Mutations in a minibinder against a SufBD core domain protein

The target is a SUF system FeS cluster assembly SufBD core domain-containing protein from the Microgenomates group.

Target sequence: MKKRTQGIKDSRTQDVERFLVTEPGKYEYEVIMDELNSEKDLLGIIKAETEGDYEINLLSRHEVGKTKCRVEVKGIVSNGARVKVKGRVKIDEGAIGSDSFLAMKLLMLDNRSLAVAEPELEIENNEVKASHSASVGRIDEEQLFYLATRGVSKSEAEKLIIKGFLGVE

Starting binder sequence: VRLERLRPEDDGLRATAEIEDGNAHVHAEYDPPPDAPPRRFRLRTRIVLEGDDPTVRFPFEPLPPR

Structure prediction before any mutation:
């Protein structure tokens, strides 16, 4: 299934357009910077808690200059889920003064799962600022131990850590 | 514990990776100075975590001429 994200400011999502992935499948999202001096933010949440293949493909493309784009994807990977997040920042030749950032953060909750983060920069013009980051890691055992010393079960400690990681209430 | 630092290019492109205790973090940034030679390129970062040890790669590819 393919989705195209357009007009973050036009959608009245206030500050950030968002997506949520909870089931195996193939997902495609795009943020196209096609209006001079515009700014768009996208936040993706992946809750991959059932076994299967989750493929998320992102494109942030700057077609005109003086635009700012921020894309962040956060994911939970557990229960044998195989999660692959591929994101591309593409800055076209004429998009002078583009400022682009792409971040991917995946938290793996067990050892039988697979987490792949693949951010990509494609630069056609050097009058730009572009960056990406990716973090893939496991739940912090020291934090689980600390909470256990305070009487919090492993199940509840994991829920607290996941809530903090995803930033949802 | 494993720390890796990757720097594929100098003219405004910085790429670093840290691997520690089964966790990996990478950062890549292109912010060239005003007088840097023009660059057209693709930088692909890949982190894979399966089992205990992550792997990290930074393939860099100059784009073909226009």
């Amino acid at each position: 299934m393919k989705k195209r994200t357009q007009g973050i400011k036009d959608s009245r999502t206030q500050d950030v357009e968002r997506f949520l992935v909870t089931e195996p499948g193939k997902y495609e999202y795009e943020v196209i910077m096609d209006e001079l001096n515009s700014e768009k933010d996208l936040l993706g949440i992946i809750k991959a808690e059932t076994e299967g293949d989750y493929e998320i493909n992102l494109l942030s493309r700057h077609e005109v200059g003086k635009t700012k784009c921020r894309v962040e994807v956060k994911g939970i990977v557990s229960n044998g889920a195989r999660v692959k997040v591929k994101g591309r920042v593409k800055i076209d030749e004429g998009a002078i003064g583009s400022d682009s950032f792409l971040a991917m953060k995946l938290l793996m909750l067990d050892n039988r799962s697979l987490a792949v983060a693949e951010p990509e920069l494609e630069i056609e013009n050097n009058e730009v600022k572009a960056s990406h980051s990716a973090s893939v890691g496991r739940i912090d055992e020291e934090q689980l131990f600390y909470l256990a010393t305070r009487g919090v079960s492993k199940s509840e400690a994991e829920k607290l850590i996941i809530k903090g990681f995803l930033g949802v209430e | 514990v494993r720390l890796e630092r990757l720097r594929p290019e100098d003219d405004g492109l910085r790429a670093t990776a840290e691997i520690e205790d089964g966790n990996a973090h990478v950062h890549a940034e292109y912010d060239p100075p005003p007088d840097a030679p023009p660059r057209r390129f693709r930088l692909r970062t890949r982190i894979v975590l399966e089992g205990d040890d992550p792997t990290v790669r930074f393939p860099f590819e100059p784009l073909p001429p226009r």

All structures and binding outcomes here are computed predictions, not measurements.

Design 1 makes Arg42Lys and Arg66Thr in the starting binder, and the predicted effect is neutral. Arg42, in binder strand 4, forms salt bridges with target Glu120 and Glu122, whereas lysine only rests against Glu122. The short threonine at loop position 66 gives up a salt bridge to target Glu93. These charge pairs appear dispensable, and the starting binder remains the running best.

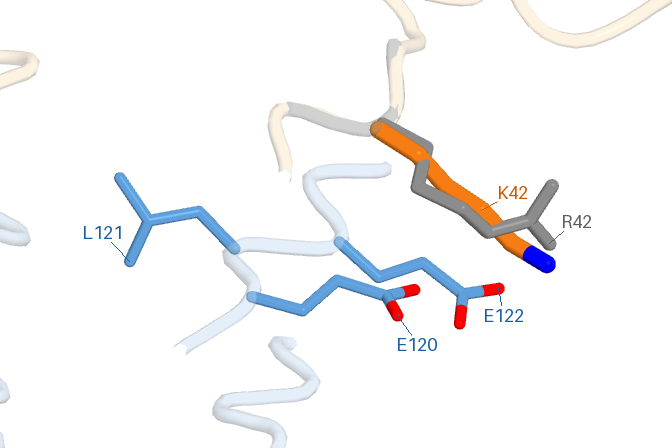
Arg42Lys beside target Glu120, Leu121 and Glu122, with the old side chain in gray, the new one in orange and target residues in blue. Throughout, dashed lines are the polar contacts of just the one model drawn; the text follows the consensus of the predictions, so the two can differ.

Design 2 combines Asn23His and Thr45Val, leaving expected affinity about the same. In binder strand 3, histidine still meets target Gly137 but lacks the asparagine's hydrogen bond to the backbone of target Arg138, which now bonds with binder Gly22. In strand 4, valine keeps the contact with target Pro119 but has no hydroxyl to bond with target His132. Neither mutation is kept.

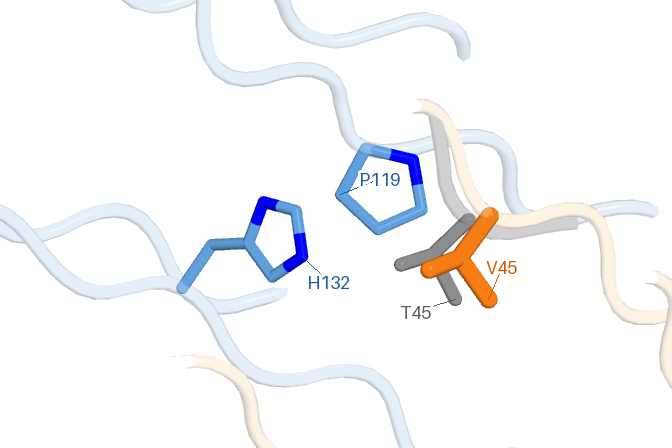
Thr45Val with target Pro119 and His132.

Design 3, Asp52Glu with Leu63Ser, is expected to reduce affinity and is set aside. Either acid at loop position 52 only grazes the target. Binder Leu63, also in a loop, lies against target Glu122 and Glu124, and the small, polar serine loses most of that contact. This may be the cost, since leucine can cover the hydrocarbon part of a glutamate, but the mutations are not tested apart.

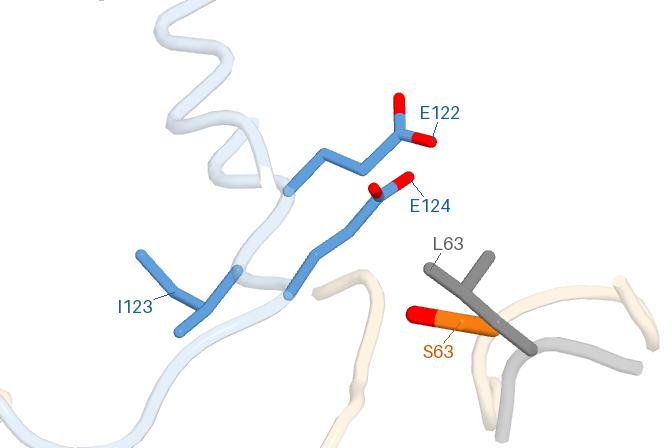
Leu63Ser with target Glu122, Ile123 and Glu124.

Design 4 introduces Arg39Trp, with no clear change in predicted affinity. Both residues at this loop position only skim target Ile123, Asn125 and Asn126, so the large ring seems to find no surface to bury against. Arg39 stays.

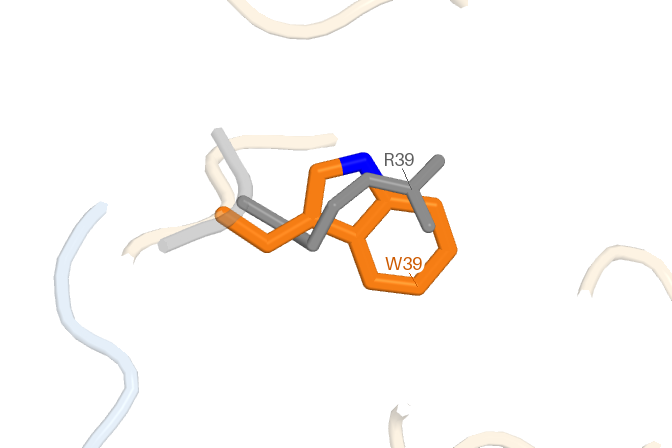
Arg39Trp, with no target residue close enough to draw.

Design 5 pairs His25Ile with Arg42Ile, and the predicted effect is neutral. In strand 3, Ile25 cannot make the histidine's hydrogen bond to target Ser135. Binder Ile42 touches target Glu122, but the salt bridges to it and Glu120 are gone. Isoleucine's preference for strands may offset these losses, or the polar contacts may contribute little. The running best is unchanged.

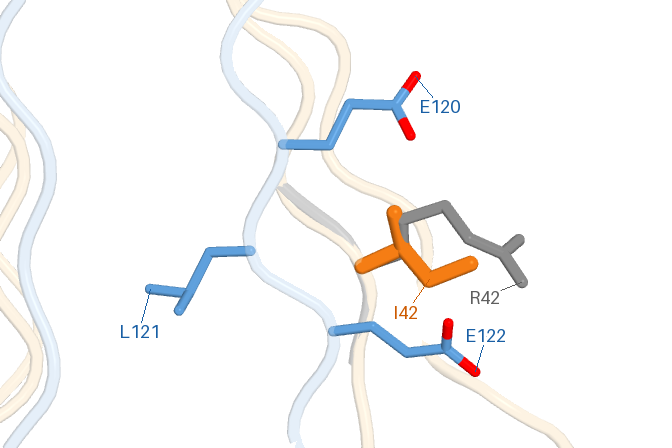
Arg42Ile with target Glu120, Leu121 and Glu122.

Design 6 carries Glu50Ile alone. The predicted effect is negative. Old and new residues at this loop position both lean on target Leu114, and the model even adds polar contacts elsewhere, including a salt bridge from binder Asp52 to target Arg138. The contacts do not explain the decline, and Glu50 is retained.

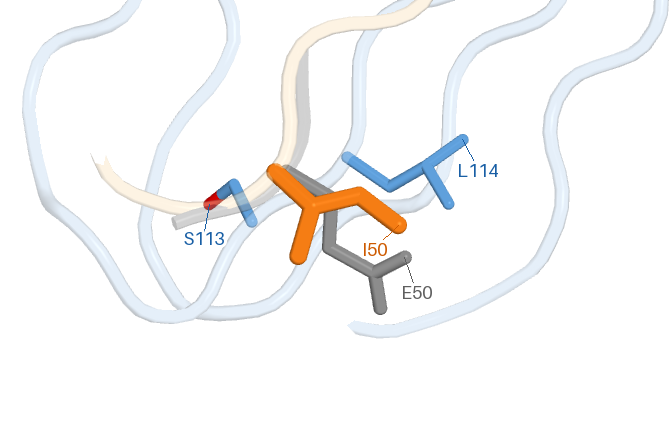
Glu50Ile with target Ser113 and Leu114.

Design 7 brings together His25Gln, Arg44Gln and Asp52Glu, and is expected to enhance affinity. Gln25 loses the hydrogen bond to target Ser135. In strand 4, Gln44 stays against target Glu120 but gives up the arginine's salt bridge to it and its contact with target Glu118. Glu52, like the aspartate, only brushes target Arg138. Elsewhere, binder Leu43 gains contact with target His132, while binder Val26 loses its packing against target Ala134. These shifts offer no clear explanation, and no single mutation can take the credit. All three enter the new running best.

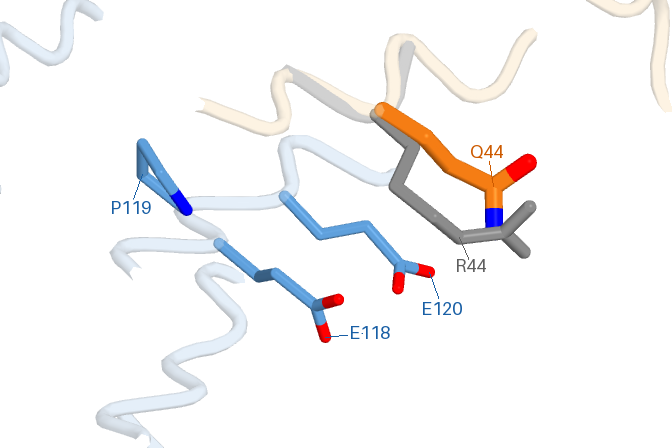
Arg44Gln with target Glu118, Pro119 and Glu120.

Design 8 applies Gln44Arg and Val48Ile to design 7, and the predicted effect is negative. Arg44 forms salt bridges with target Glu118 and Glu120, while Ile48 meets target Val116 as the valine does. Binder Leu43 loses contact with target His132, and binder Arg42 sits near the like charge of target Arg88. The cause is unresolved, but added salt bridges evidently do not ensure a better prediction. Both mutations are dropped.

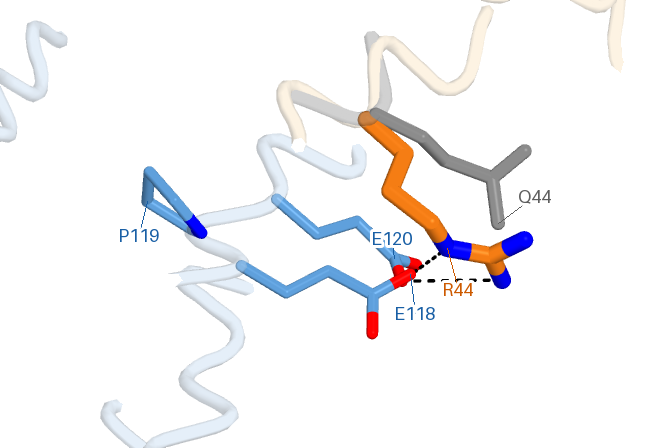
Gln44Arg with target Glu118, Pro119 and Glu120.

Design 9 makes Leu43Ala in strand 4. The predicted effect is positive. Alanine preserves the backbone hydrogen bond to target Leu121 and loses the leucine's contact with target His132. The gain comes even though binder Arg42 again approaches target Arg88. A smaller side chain may let the paired strands settle together more easily, though the contacts do not show this directly. Design 9 becomes the running best.

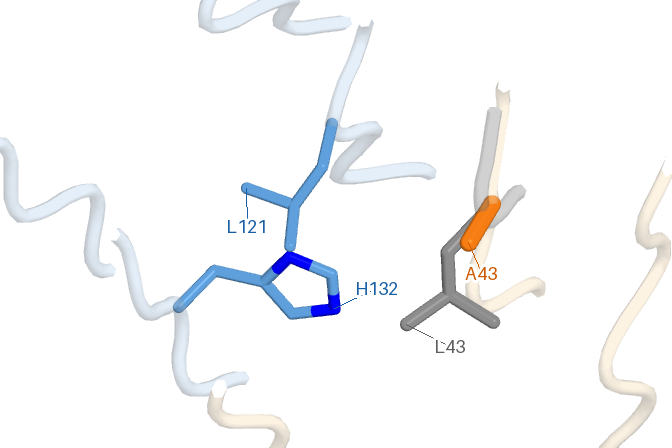
Leu43Ala with target Leu121 and His132.

Design 10 adds Ala28Met and Gln44Ala, which together are expected to enhance affinity. In strand 3, Met28 keeps the alanine's backbone hydrogen bond and side-chain contact with target His132, and Ala44 still touches target Glu120. Binder Gly22 gains a backbone hydrogen bond with target Arg138, and binder Arg42 settles against target Glu122. The long, flexible methionine may fill space near His132 that binder Leu43 has vacated, but its share of the gain is not isolated. Both mutations are carried forward in the running best.

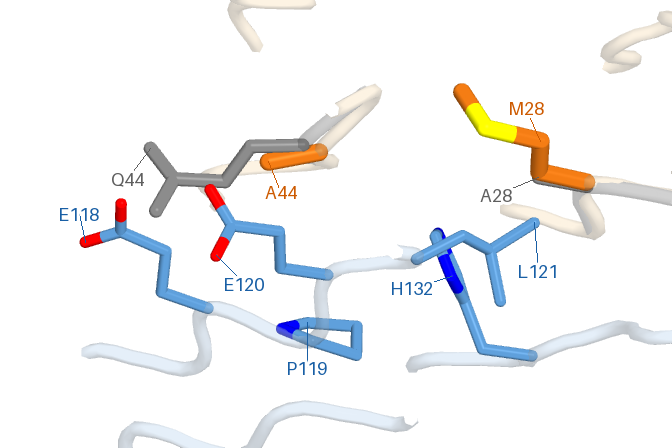
Ala28Met and Gln44Ala with target Glu118, Pro119, Glu120, Leu121 and His132.

Design 11 tests Ala44Arg, and predicted affinity holds level. Arginine restores the salt bridge to target Glu120, which alanine merely touches. The attraction may be offset by the cost of shedding water and restraining a long side chain. Arginine alone appears harmless in this background, which cautions against blaming it for design 8. Ala44 stays.

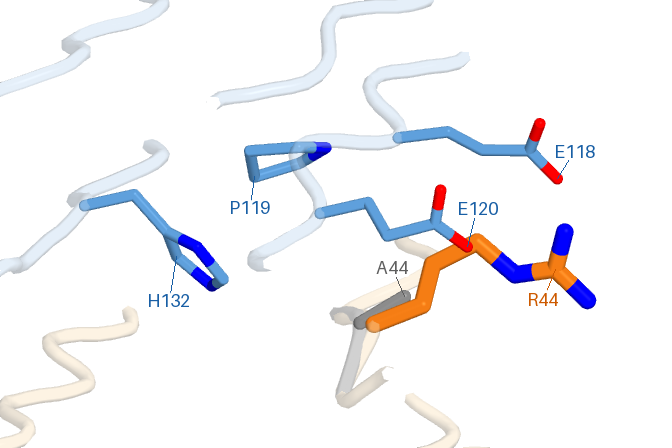
Ala44Arg with target Glu118, Pro119, Glu120 and His132.

Design 12 combines Gln25His with Ala44Arg, for a neutral predicted effect. His25 regains the hydrogen bond to target Ser135, and Arg44 the salt bridge to target Glu120. Meanwhile, backbone hydrogen bonds disappear between binder Gly22 and target Arg138, and between binder Arg39 and target Asn126. Gains and losses may cancel, and design 10 remains the running best.

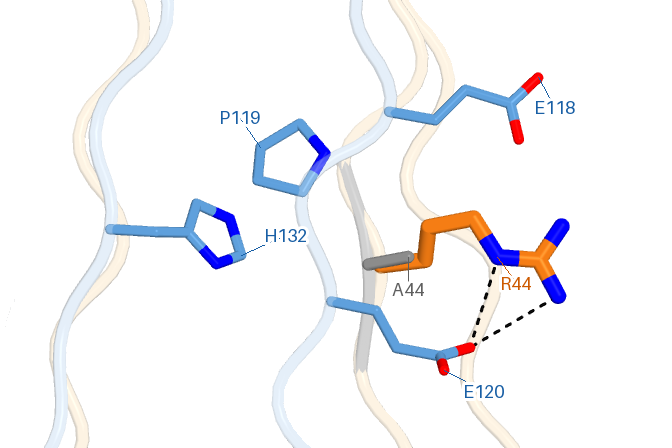
Ala44Arg in design 12, beside target Glu118, Pro119, Glu120 and His132.

Design 13 makes Asn23Arg and Glu52Asp, and is expected to leave affinity much as it is. Arg23 lies against target Gly137 just as asparagine does. Position 52 now bonds to target Arg138 through its backbone, which either acid can supply. The preserved contacts fit the outcome, and neither mutation is adopted.

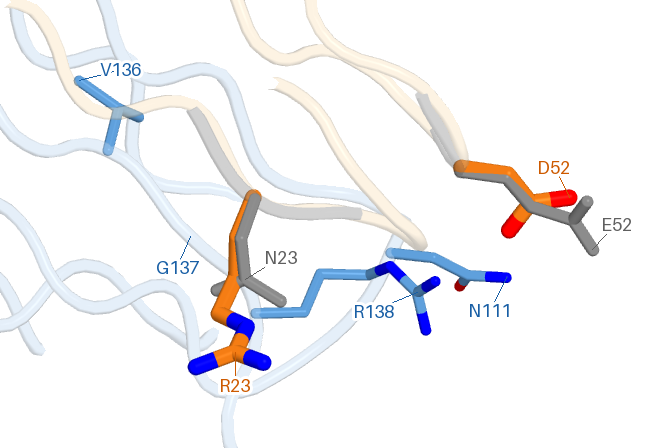
Asn23Arg and Glu52Asp with target Asn111, Val136, Gly137 and Arg138.

Design 14, Arg42His, is expected to reduce affinity. Histidine still contacts target Glu120 and Glu122, hydrogen bonds to Glu120 and removes the like-charge approach to target Arg88, but it loses the salt bridge to Glu122. Binder Leu63 also loses its hold on target Glu122 and Glu124, and binder Arg66 its hydrogen bond to the Glu124 backbone. Since lysine and isoleucine shed the salt bridge without a net penalty in earlier designs, the disturbed loop contacts may be the better explanation, echoing design 3. Arg42 is retained.

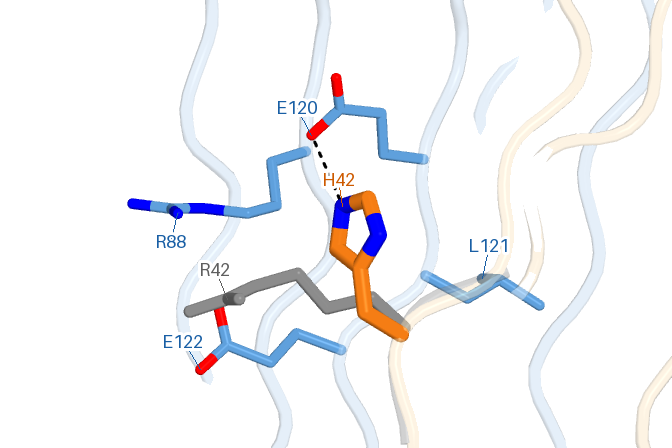
Arg42His with target Arg88, Glu120, Leu121 and Glu122.

Design 15 pairs Tyr30Leu with Pro38Ser, and the predicted effect is neutral. In strand 3, leucine keeps the backbone hydrogen bond to target Ala130 and the contact with target Ile123, while trading target Val128 for Asn126. Loop position 38 stays at the fringe of the interface. Binder Asp31 loses contact with target Lys129, as do binder Pro32 and Ala36 with target Asn126. Strand pairing and hydrophobic cover for Ile123 may be enough in this region. The running best is unchanged.

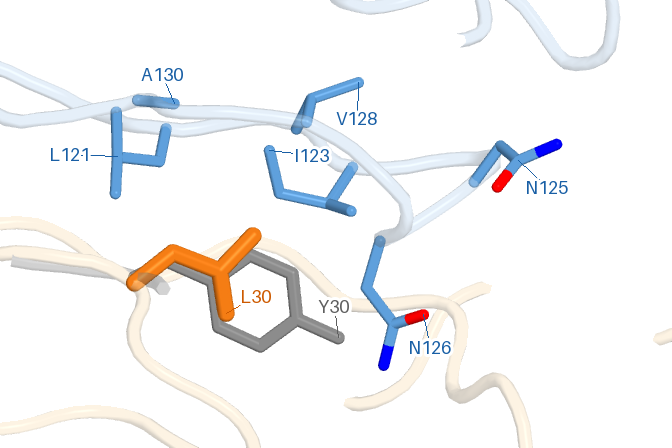
Tyr30Leu with target Leu121, Ile123, Asn125, Asn126, Val128 and Ala130.

Design 16 introduces Glu50Arg, with little change in expected affinity. Arginine rests on target Leu114 as glutamate does, while binder Arg66 loses its hydrogen bond to the backbone of target Glu124. Taken with design 6, this suggests that the loop position accepts either charge and prefers a long, polar side chain to a branched hydrophobic one. The mutation is not kept.

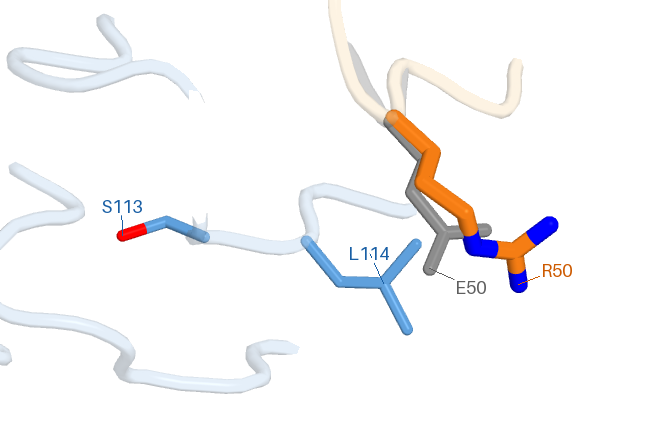
Glu50Arg with target Ser113 and Leu114.

The best design overall is design 10, which differs from the start by His25Gln, Ala28Met, Leu43Ala, Arg44Ala and Asp52Glu. Its predicted improvement over the starting binder is large, and its interface is modelled with confidence.

Final binder sequence: VRLERLRPEDDGLRATAEIEDGNAQVHMEYDPPPDAPPRRFRAATRIVLEGEDPTVRFPFEPLPPR

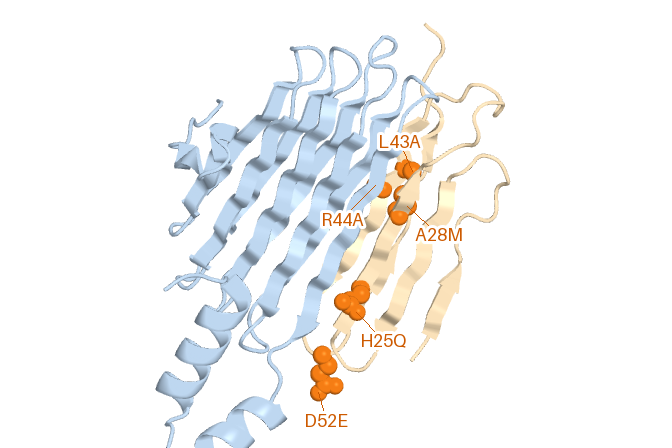
The final complex, with the target in pale blue, the binder in pale orange and side chains that differ from the start as orange spheres.

The predictions favor a binder that pairs backbone to backbone with the target's strands. Binder positions 24, 26, 28 and 30 bond with target Val136, Ala134, His132 and Ala130, while positions 41, 43, 45, 47 and 49 bond with target Ile123, Leu121, Pro119, Ala117 and Ala115. Hydrophobic side chains accompany this pairing: binder Phe41 meets target Ile123, binder Ile47 meets target Ala134 and Val136, and binder Leu49 meets target Met108 and Val136. These three are never mutated, so their importance is inferred from the structure.

Near target His132, the clearest preference is for alanine over leucine at binder position 43. Methionine at 28 is favored in combination with alanine at 44, where arginine does about as well. Position 30 accepts tyrosine or leucine, and positions 23, 25, 39 and 52 appear tolerant of the residues tried. The predictions favor keeping a long, polar residue at 50 and leucine at 63, and avoiding isoleucine at 50, histidine at 42 and, less certainly, serine at 63 and isoleucine at 48. Although the target presents a row of glutamates, adding salt bridges to them brings no predicted gain in these designs, and side-chain fit along the paired strands appears to matter more.